# Interface mutations in a minibinder directed at a HicB-like antitoxin

Target sequence: MMKWRVVLEADAETGDWSVWCPELPGCVSAGETEEEALENIREAIALYLEPDPIELKSGAILREVSVG

Starting binder sequence: NNEEEKILEEIIRELERMKRKVYKAANKSTKKYAEIIKELKDDPNSSLEELRDKKRAFRETIAFLGSILEILEMLLDFVRSLLARVQ

The target was a HicB-like antitoxin domain-containing protein from the Terrabacteria group, possibly represented by a single domain. Its site combined a strand surface (target Ser18 to Trp20, Val28 and Ser29), a helix (target Asn40, Glu43, Ala44, Leu47 and Tyr48) and an acidic loop (target Glu50 to Pro53). The first helix of the 87-residue binder ran across the strands and the target helix, while the second mainly met that helix and the loop.

All structures and binding outcomes described here were predicted by computation, and none was measured in an assay. Each variant was made from, and compared with, the working design, meaning the best design up to that point. Residues belong to the binder unless introduced by the word "target".

## Variant 1

The mutations p.Lys24Glu/p.Thr30Val replaced a lysine that formed a salt bridge with target Asp16 and a threonine that rested against target Glu43 and Ala44. Predicted binding was reduced, and the starting design was retained. Val30 kept the threonine's contacts, whereas Glu24 brought a negative charge close to target Asp16, making repulsion the likelier cause.

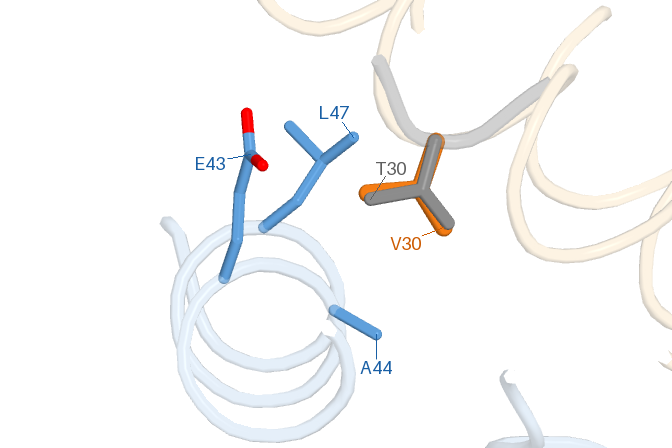
The p.Thr30Val site with target Glu43, Ala44 and Leu47, showing the old side chain in gray, the new in orange and target residues in blue. Only one of the repeated predictions is pictured each time, with dashes for its possible hydrogen bonds; some don't hold up in repeat predictions, and the text doesn't count them.

## Variant 2

In p.Tyr23Phe/p.Thr61Ser, the original tyrosine covered target Ser18, Val19, Trp20, Val28 and Ser29, while Thr61 had no stable partner. Predicted binding was essentially unchanged, so the pair was not adopted. Phe23 covered the same residues and Ser61 remained unengaged, suggesting that the tyrosine hydroxyl was dispensable.

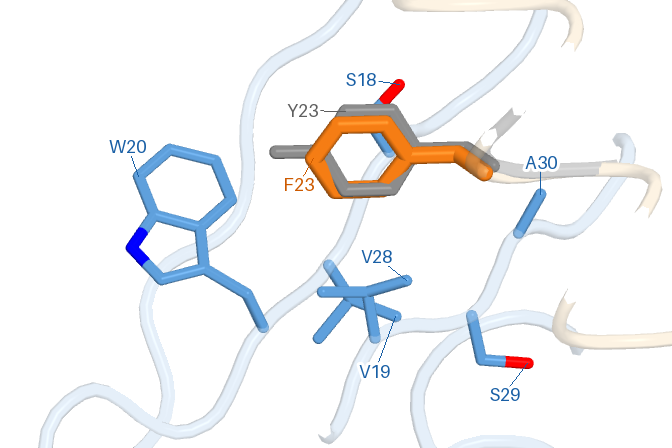
The p.Tyr23Phe site with target Ser18, Val19, Trp20 and Val28.

## Variant 3

Before p.Asn27His/p.Phe58Tyr, Asn27 hydrogen-bonded to target Ser29 and Asn40, and Phe58 lay against target Leu47. The pair improved predicted binding and entered the working design. His27 touched both of the asparagine's partners but hydrogen-bonded only to target Ser29, and Tyr58 stayed on target Leu47. With no new partner gained, the contacts did not explain the improvement.

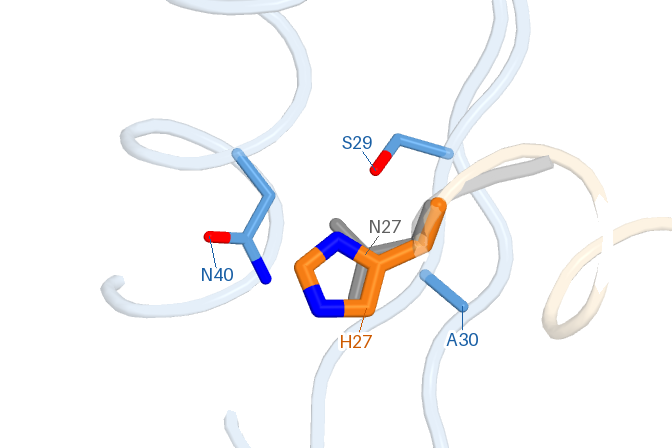
The p.Asn27His site with target Ser29, Ala30 and Asn40.

## Variant 4

The set p.Tyr23Thr/p.Lys41Val/p.Tyr58Lys/p.Ile62Val altered the ring on the target strands and three residues contacting target Glu50, Leu47 and Tyr48, respectively. Predicted binding was greatly reduced, and the set was discarded. The binder shifted, leaving Thr23 with only target Val28, Val62 on target Leu47, and Val41 and Lys58 without lasting contacts. Losing two aromatic surfaces and a salt bridge together probably undermined the fit.

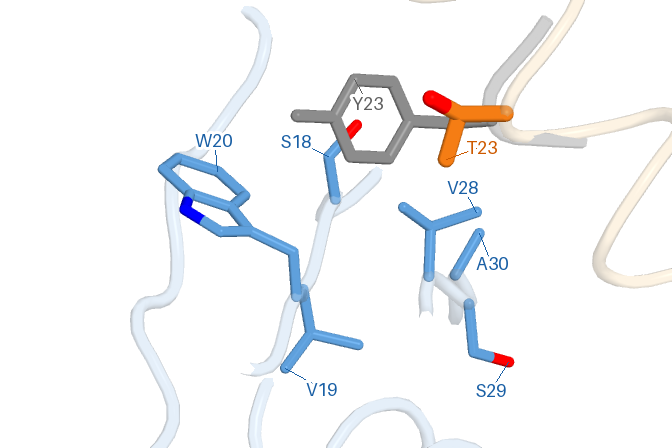
The p.Tyr23Thr site with target Ser18, Val19, Trp20 and Val28.

## Variant 5

The pair p.Ala26Gly/p.Lys55Leu changed an alanine touching target Val28 and a lysine that lay along target Glu50 and hydrogen-bonded to the backbone of target Pro51. Predicted binding was improved, and both mutations were carried forward. Gly26 only grazed target Val28, and Leu55 remained against target Glu50 without the hydrogen bond. Leu51 and Arg52 gained contact with target Pro53, so closer seating on the loop may have outweighed the losses.

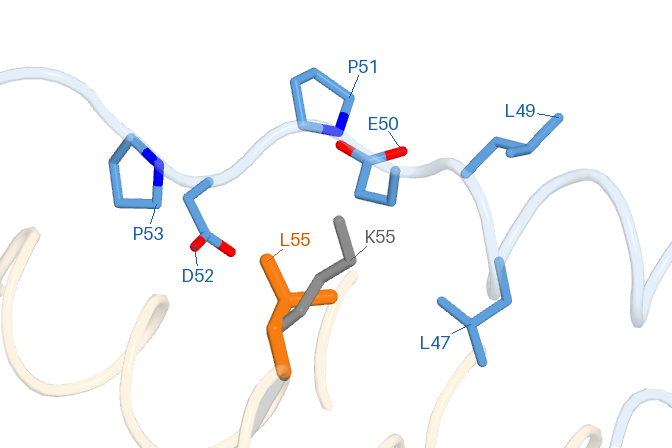
The p.Lys55Leu site with target Glu50, Pro51, Asp52 and Pro53.

## Variant 6

With p.Arg59Asn/p.Ile62Asp, the binder gave up an arginine bonded to target Asp52 and the backbone of target Glu50, and an isoleucine resting on target Tyr48. A large reduction in predicted binding followed, and neither mutation was kept. The binder could not be placed reliably. Removing a positive charge and adding a negative one plausibly disfavored approach to the acidic loop.

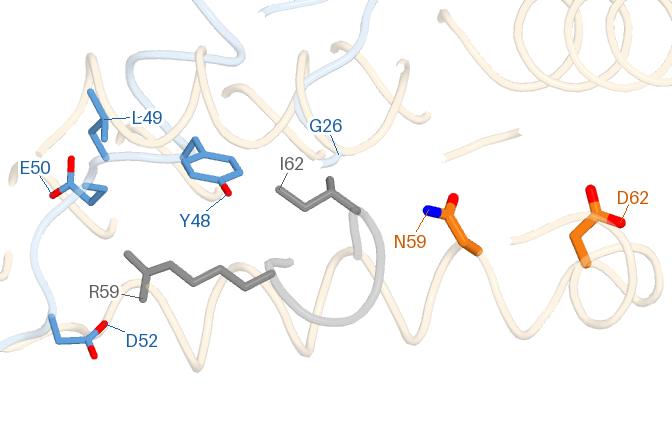
The p.Arg59Asn/p.Ile62Asp variant overlaid on the earlier pose, with target Tyr48, Glu50 and Asp52.

## Variant 7

The mutations p.Gly26Ala/p.Ile62Pro affected the glycine bordering target Val28 and the isoleucine on target Tyr48. Predicted binding was sharply reduced, and the working design stood. No dependable arrangement of the complex emerged. Proline lacks the backbone amide hydrogen used in helical bonding and may have distorted the second helix.

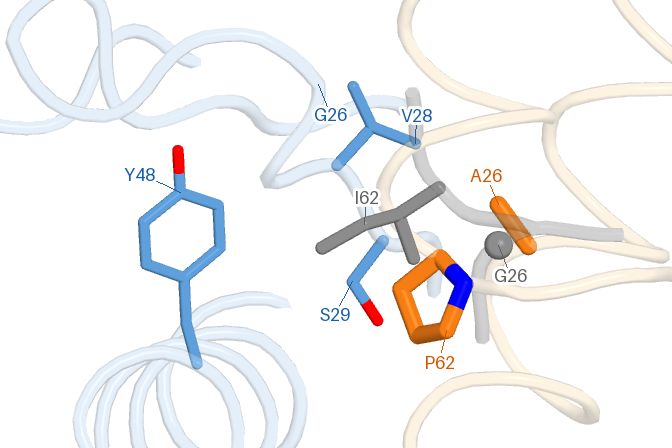
The p.Gly26Ala/p.Ile62Pro variant overlaid on the earlier pose, with target Gly26, Val28 and Tyr48.

## Variant 8

The same two residues, beside target Val28 and Tyr48, were replaced in p.Gly26Ala/p.Ile62Met. This left predicted binding about the same, and the variant was set aside. Ala26 regained contact with target Val28, and Met62 lay against target Tyr48. Because alanine was tolerated here, proline was the more probable source of the loss in variant 7.

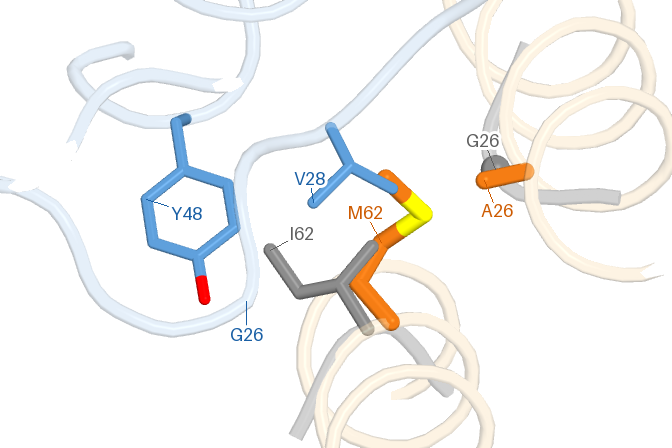
The p.Gly26Ala/p.Ile62Met sites with target Gly26, Val28 and Tyr48.

## Variant 9

In p.Arg20Asn/p.Tyr23Trp, the outgoing arginine formed a salt bridge with target Asp11, and the tyrosine contacted target Ser18, Trp20 and Val28. Predicted binding was greatly reduced, and the pair was dropped. The binding geometry was uncertain. The larger indole may have fitted the strands poorly, although removal of the salt bridge could also have been responsible.

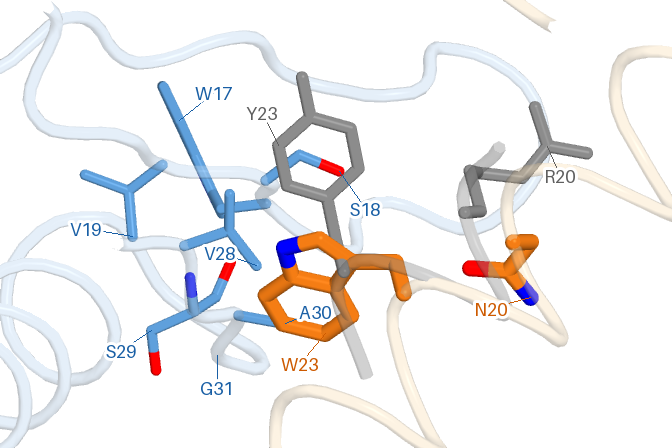
The p.Arg20Asn/p.Tyr23Trp variant overlaid on the earlier pose, with target Ser18, Val19 and Val28.

## Variant 10

Four residues changed in p.Lys19Met/p.Lys24Val/p.Leu55Phe/p.Arg59Glu. Lys19 had brushed target Glu9, Leu55 had touched target Glu50, and Lys24 and Arg59 had paired with target Asp16 and Asp52, respectively. The combination strongly reduced predicted binding and was not retained. No trustworthy pose was obtained, but removing three positive charges and introducing a carboxylate probably suited this acidic site poorly.

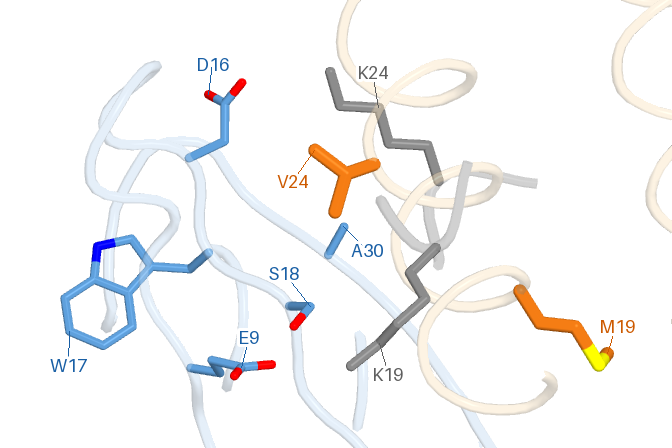
The p.Lys19Met/p.Lys24Val sites with target Glu9, Asp16 and Ser18.

## Variant 11

The pair p.Tyr23Met/p.His27Asn replaced the ring on target Ser18, Trp20 and Val28 and the histidine on target Ser29 and Asn40. Predicted binding was much reduced, leaving the working design in place. The new contacts could not be assigned with confidence. Since asparagine had supported a defined interface in the starting design, loss of the aromatic ring at position 23 was the stronger suspect.

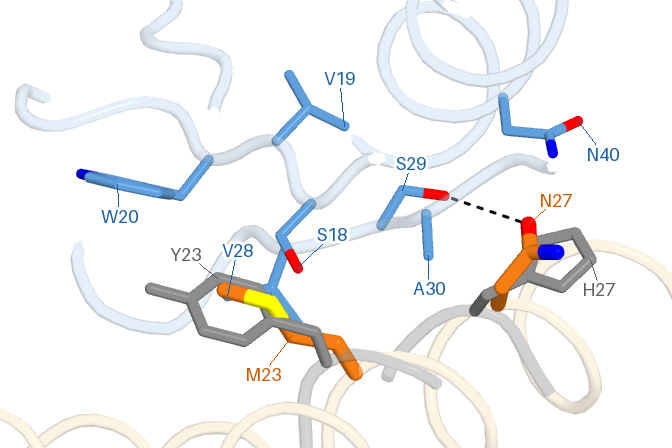
The p.Tyr23Met/p.His27Asn sites with target Trp20, Val28, Ser29 and Asn40.

## Variant 12

Before p.Lys24Gln/p.Ile37Glu, Lys24 paired with target Asp16 and Ile37 lightly touched target Leu47. The variant showed greatly reduced predicted binding and was discarded. Gln24 made only glancing contact with target Asp16 and Ala30, while Glu37 sat near target Glu50. The lost attraction and added repulsion apparently outweighed a new salt bridge from Arg52 to target Glu55.

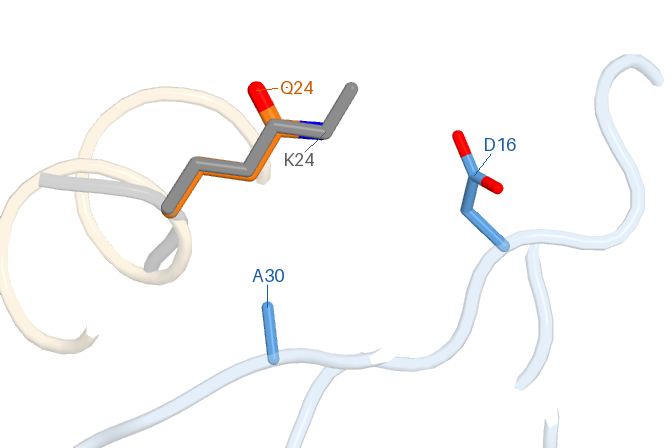
The p.Lys24Gln site with target Asp16 and Ala30.

## Variant 13

The mutations p.Arg13Asn/p.Lys19Glu changed residues that only just reached target Glu13 and Glu9, respectively. Predicted binding was severely reduced, and neither was adopted. The binder had no well-defined position. Such faint original contacts did not account for the loss, but electrostatic forces act beyond touching distance, and a more negative binder surface may have been repelled.

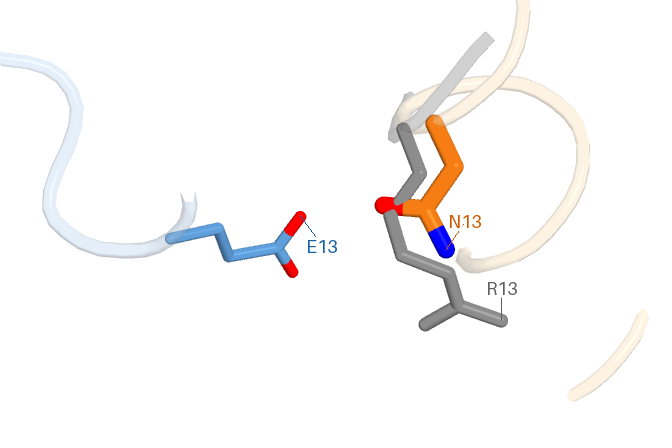
The p.Arg13Asn site overlaid on the earlier pose, with target Glu13.

## Variant 14

The set p.Lys19Arg/p.Tyr23Phe/p.Ser29Asn/p.Ile62Gln replaced the lysine near target Glu9, the tyrosine on the target strands, a serine without a stable partner and the isoleucine on target Tyr48. Predicted binding was improved, and this became the working design.

Arg19 formed a salt bridge with target Glu9, and Phe23 covered target Ser18, Val19, Trp20 and Val28. Gln62 hydrogen-bonded to the backbone of target Gly26, while Asn29 stayed unengaged. The new polar interactions may have helped, although no mutation was tested alone.

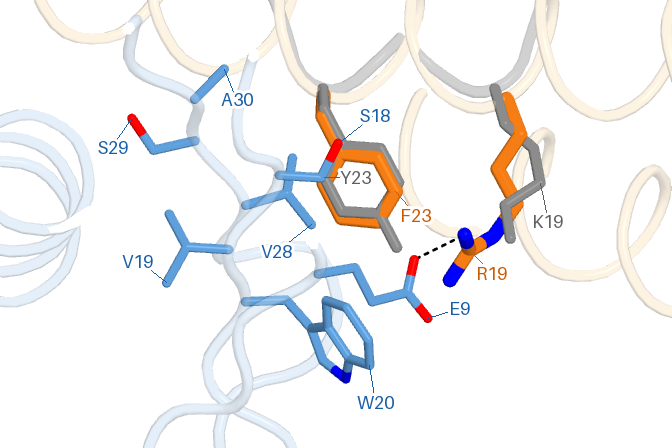
The p.Lys19Arg/p.Tyr23Phe sites with target Glu9, Ser18, Trp20 and Val28.

## Variant 15

In p.Ala34Val/p.Leu69Val, both original residues made marginal contacts, Ala34 with target Glu43 and Leu47, and Leu69 with target Val28. Predicted binding was greatly reduced, so the pair was rejected. Neither valine engaged the target consistently, and Ile37 lost contact with target Leu47. These small changes hardly explained the size of the loss, though the low helix propensity of β-branched valine may have contributed.

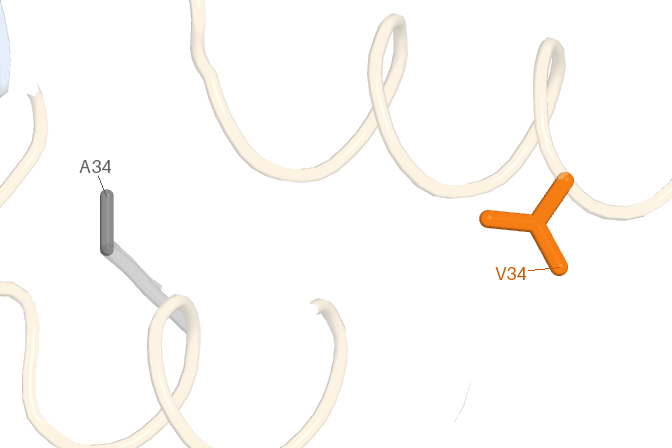
The p.Ala34Val site, with the old binder overlaid on the new pose and no target residue near enough to draw.

## Variant 16

The set p.Lys41Asn/p.Tyr58Trp/p.Arg59Lys/p.Gln62Asp altered residues contacting target Glu50, Leu47, Asp52 and Gly26, respectively. Arg59 also hydrogen-bonded to the backbone of target Tyr48 and Glu50. These mutations sharply reduced predicted binding and were not kept. No reliable complex was modelled. Lysine may have failed to reproduce arginine's branched hydrogen bonding, and Asp62, as in variant 6, added negative charge facing an acidic target.

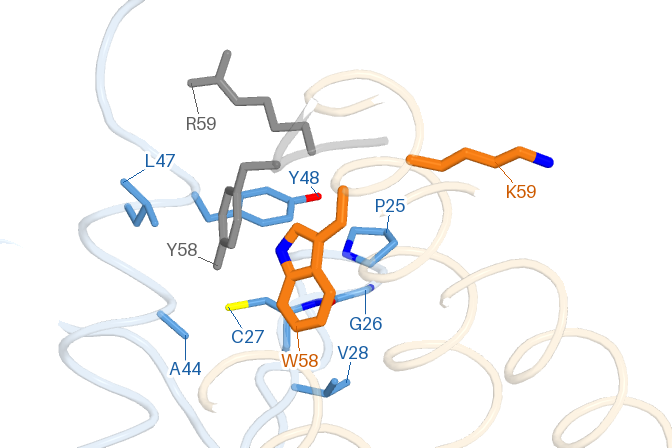
The p.Tyr58Trp/p.Arg59Lys sites overlaid on the earlier pose, with target Gly26, Leu47 and Tyr48.

## Variant 17

Before p.Val22Met/p.His27Val/p.Thr30Leu/p.Tyr33Trp, His27 hydrogen-bonded to target Ser29, and Thr30 rested on target Glu43 and Ala44. Val22 and Tyr33 skimmed target Val28 and Leu47, respectively. Predicted binding was strongly reduced, and the working design was retained.

Val27 touched target Val28 and Ser29 without a hydrogen bond, Leu30 merely grazed target Gly26 and Val28, and Met22 and Trp33 found no stable partners. Disruption of the central contacts at positions 27 and 30 was a plausible cause.

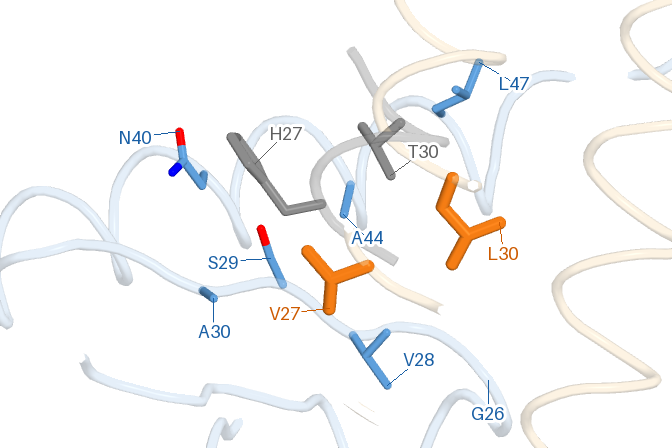
The p.His27Val/p.Thr30Leu sites with target Val28, Ser29, Asn40 and Ala44.

## Variant 18

The pair p.Arg19Lys/p.Ser47Thr changed the arginine paired with target Glu9 and a loop serine with no lasting target contact. There was no appreciable change in predicted binding, and the pair was not adopted. Lys19 scarcely reached target Glu9, and Thr47 remained unengaged. The salt bridge therefore seemed dispensable, at least while position 19 stayed positive.

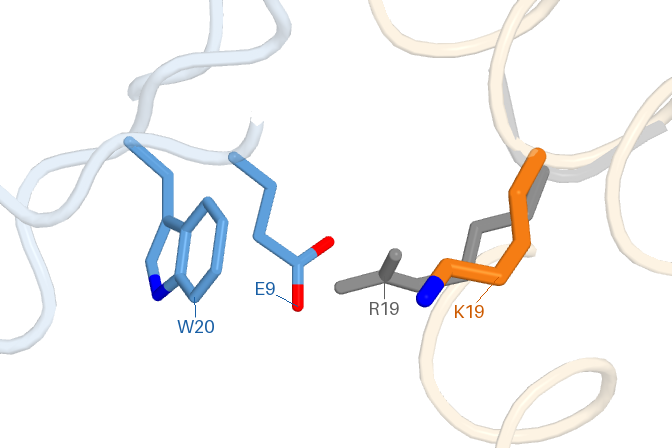
The p.Arg19Lys site with target Glu9 and Trp20.

## Variant 19

The mutations p.Ala34Lys/p.Ser46Ala replaced an alanine bordering target Glu43 and Leu47 and a loop serine without a target partner. Predicted binding was effectively unchanged, and the working design stood. Ala46 made no stable contact. Lys34 formed a salt bridge with target Glu43 as Lys31 lost its own, suggesting that one interaction had simply replaced another.

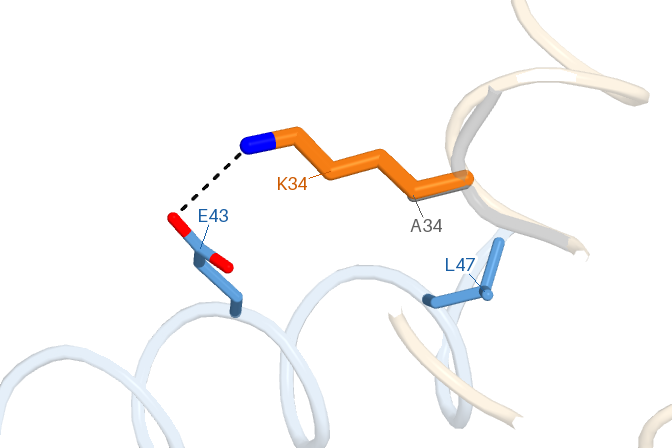
The p.Ala34Lys site with target Glu43 and Leu47.

## Final design and target preferences

The best design was variant 14, which also carried the mutations of variants 3 and 5. Its predicted binding was greatly improved over the start, and its interface was modelled with confidence.

Final binder sequence: NNEEEKILEEIIRELERMRRKVFKAGHKNTKKYAEIIKELKDDPNSSLEELRDKLRAYRETQAFLGSILEILEMLLDFVRSLLARVQ

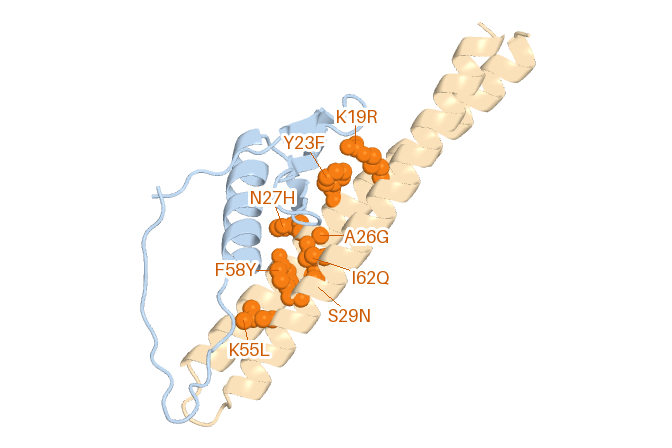
The final complex, with the target in pale blue, the binder in pale orange and side chains differing from the start as orange spheres.

The predictions favored positive side chains facing the target's acidic residues. Arg19, Arg20 and Lys24 paired with target Glu9, Asp11 and Asp16, respectively, and Lys31, Lys41 and Arg59 with target Glu43, Glu50 and Asp52. Lysine also served at position 19.

At the center, they favored phenylalanine or tyrosine at position 23 on the target strands, a hydrogen-bonding histidine at 27 beside target Ser29, and a compact residue such as threonine at 30. On the second helix, the preferred design placed Tyr58 on target Leu47, neutral Gln62 at the backbone of target Gly26, and Leu48, Leu51, Arg52 and Leu55 along the target loop.

The predictions disfavored variants that put acidic residues at positions 19, 24, 37, 59 or 62, put threonine, methionine or tryptophan at 23, introduced proline at 62, or placed valine at both 34 and 69. Because every variant combined mutations, these preferences were better supported as patterns than as effects of single residues.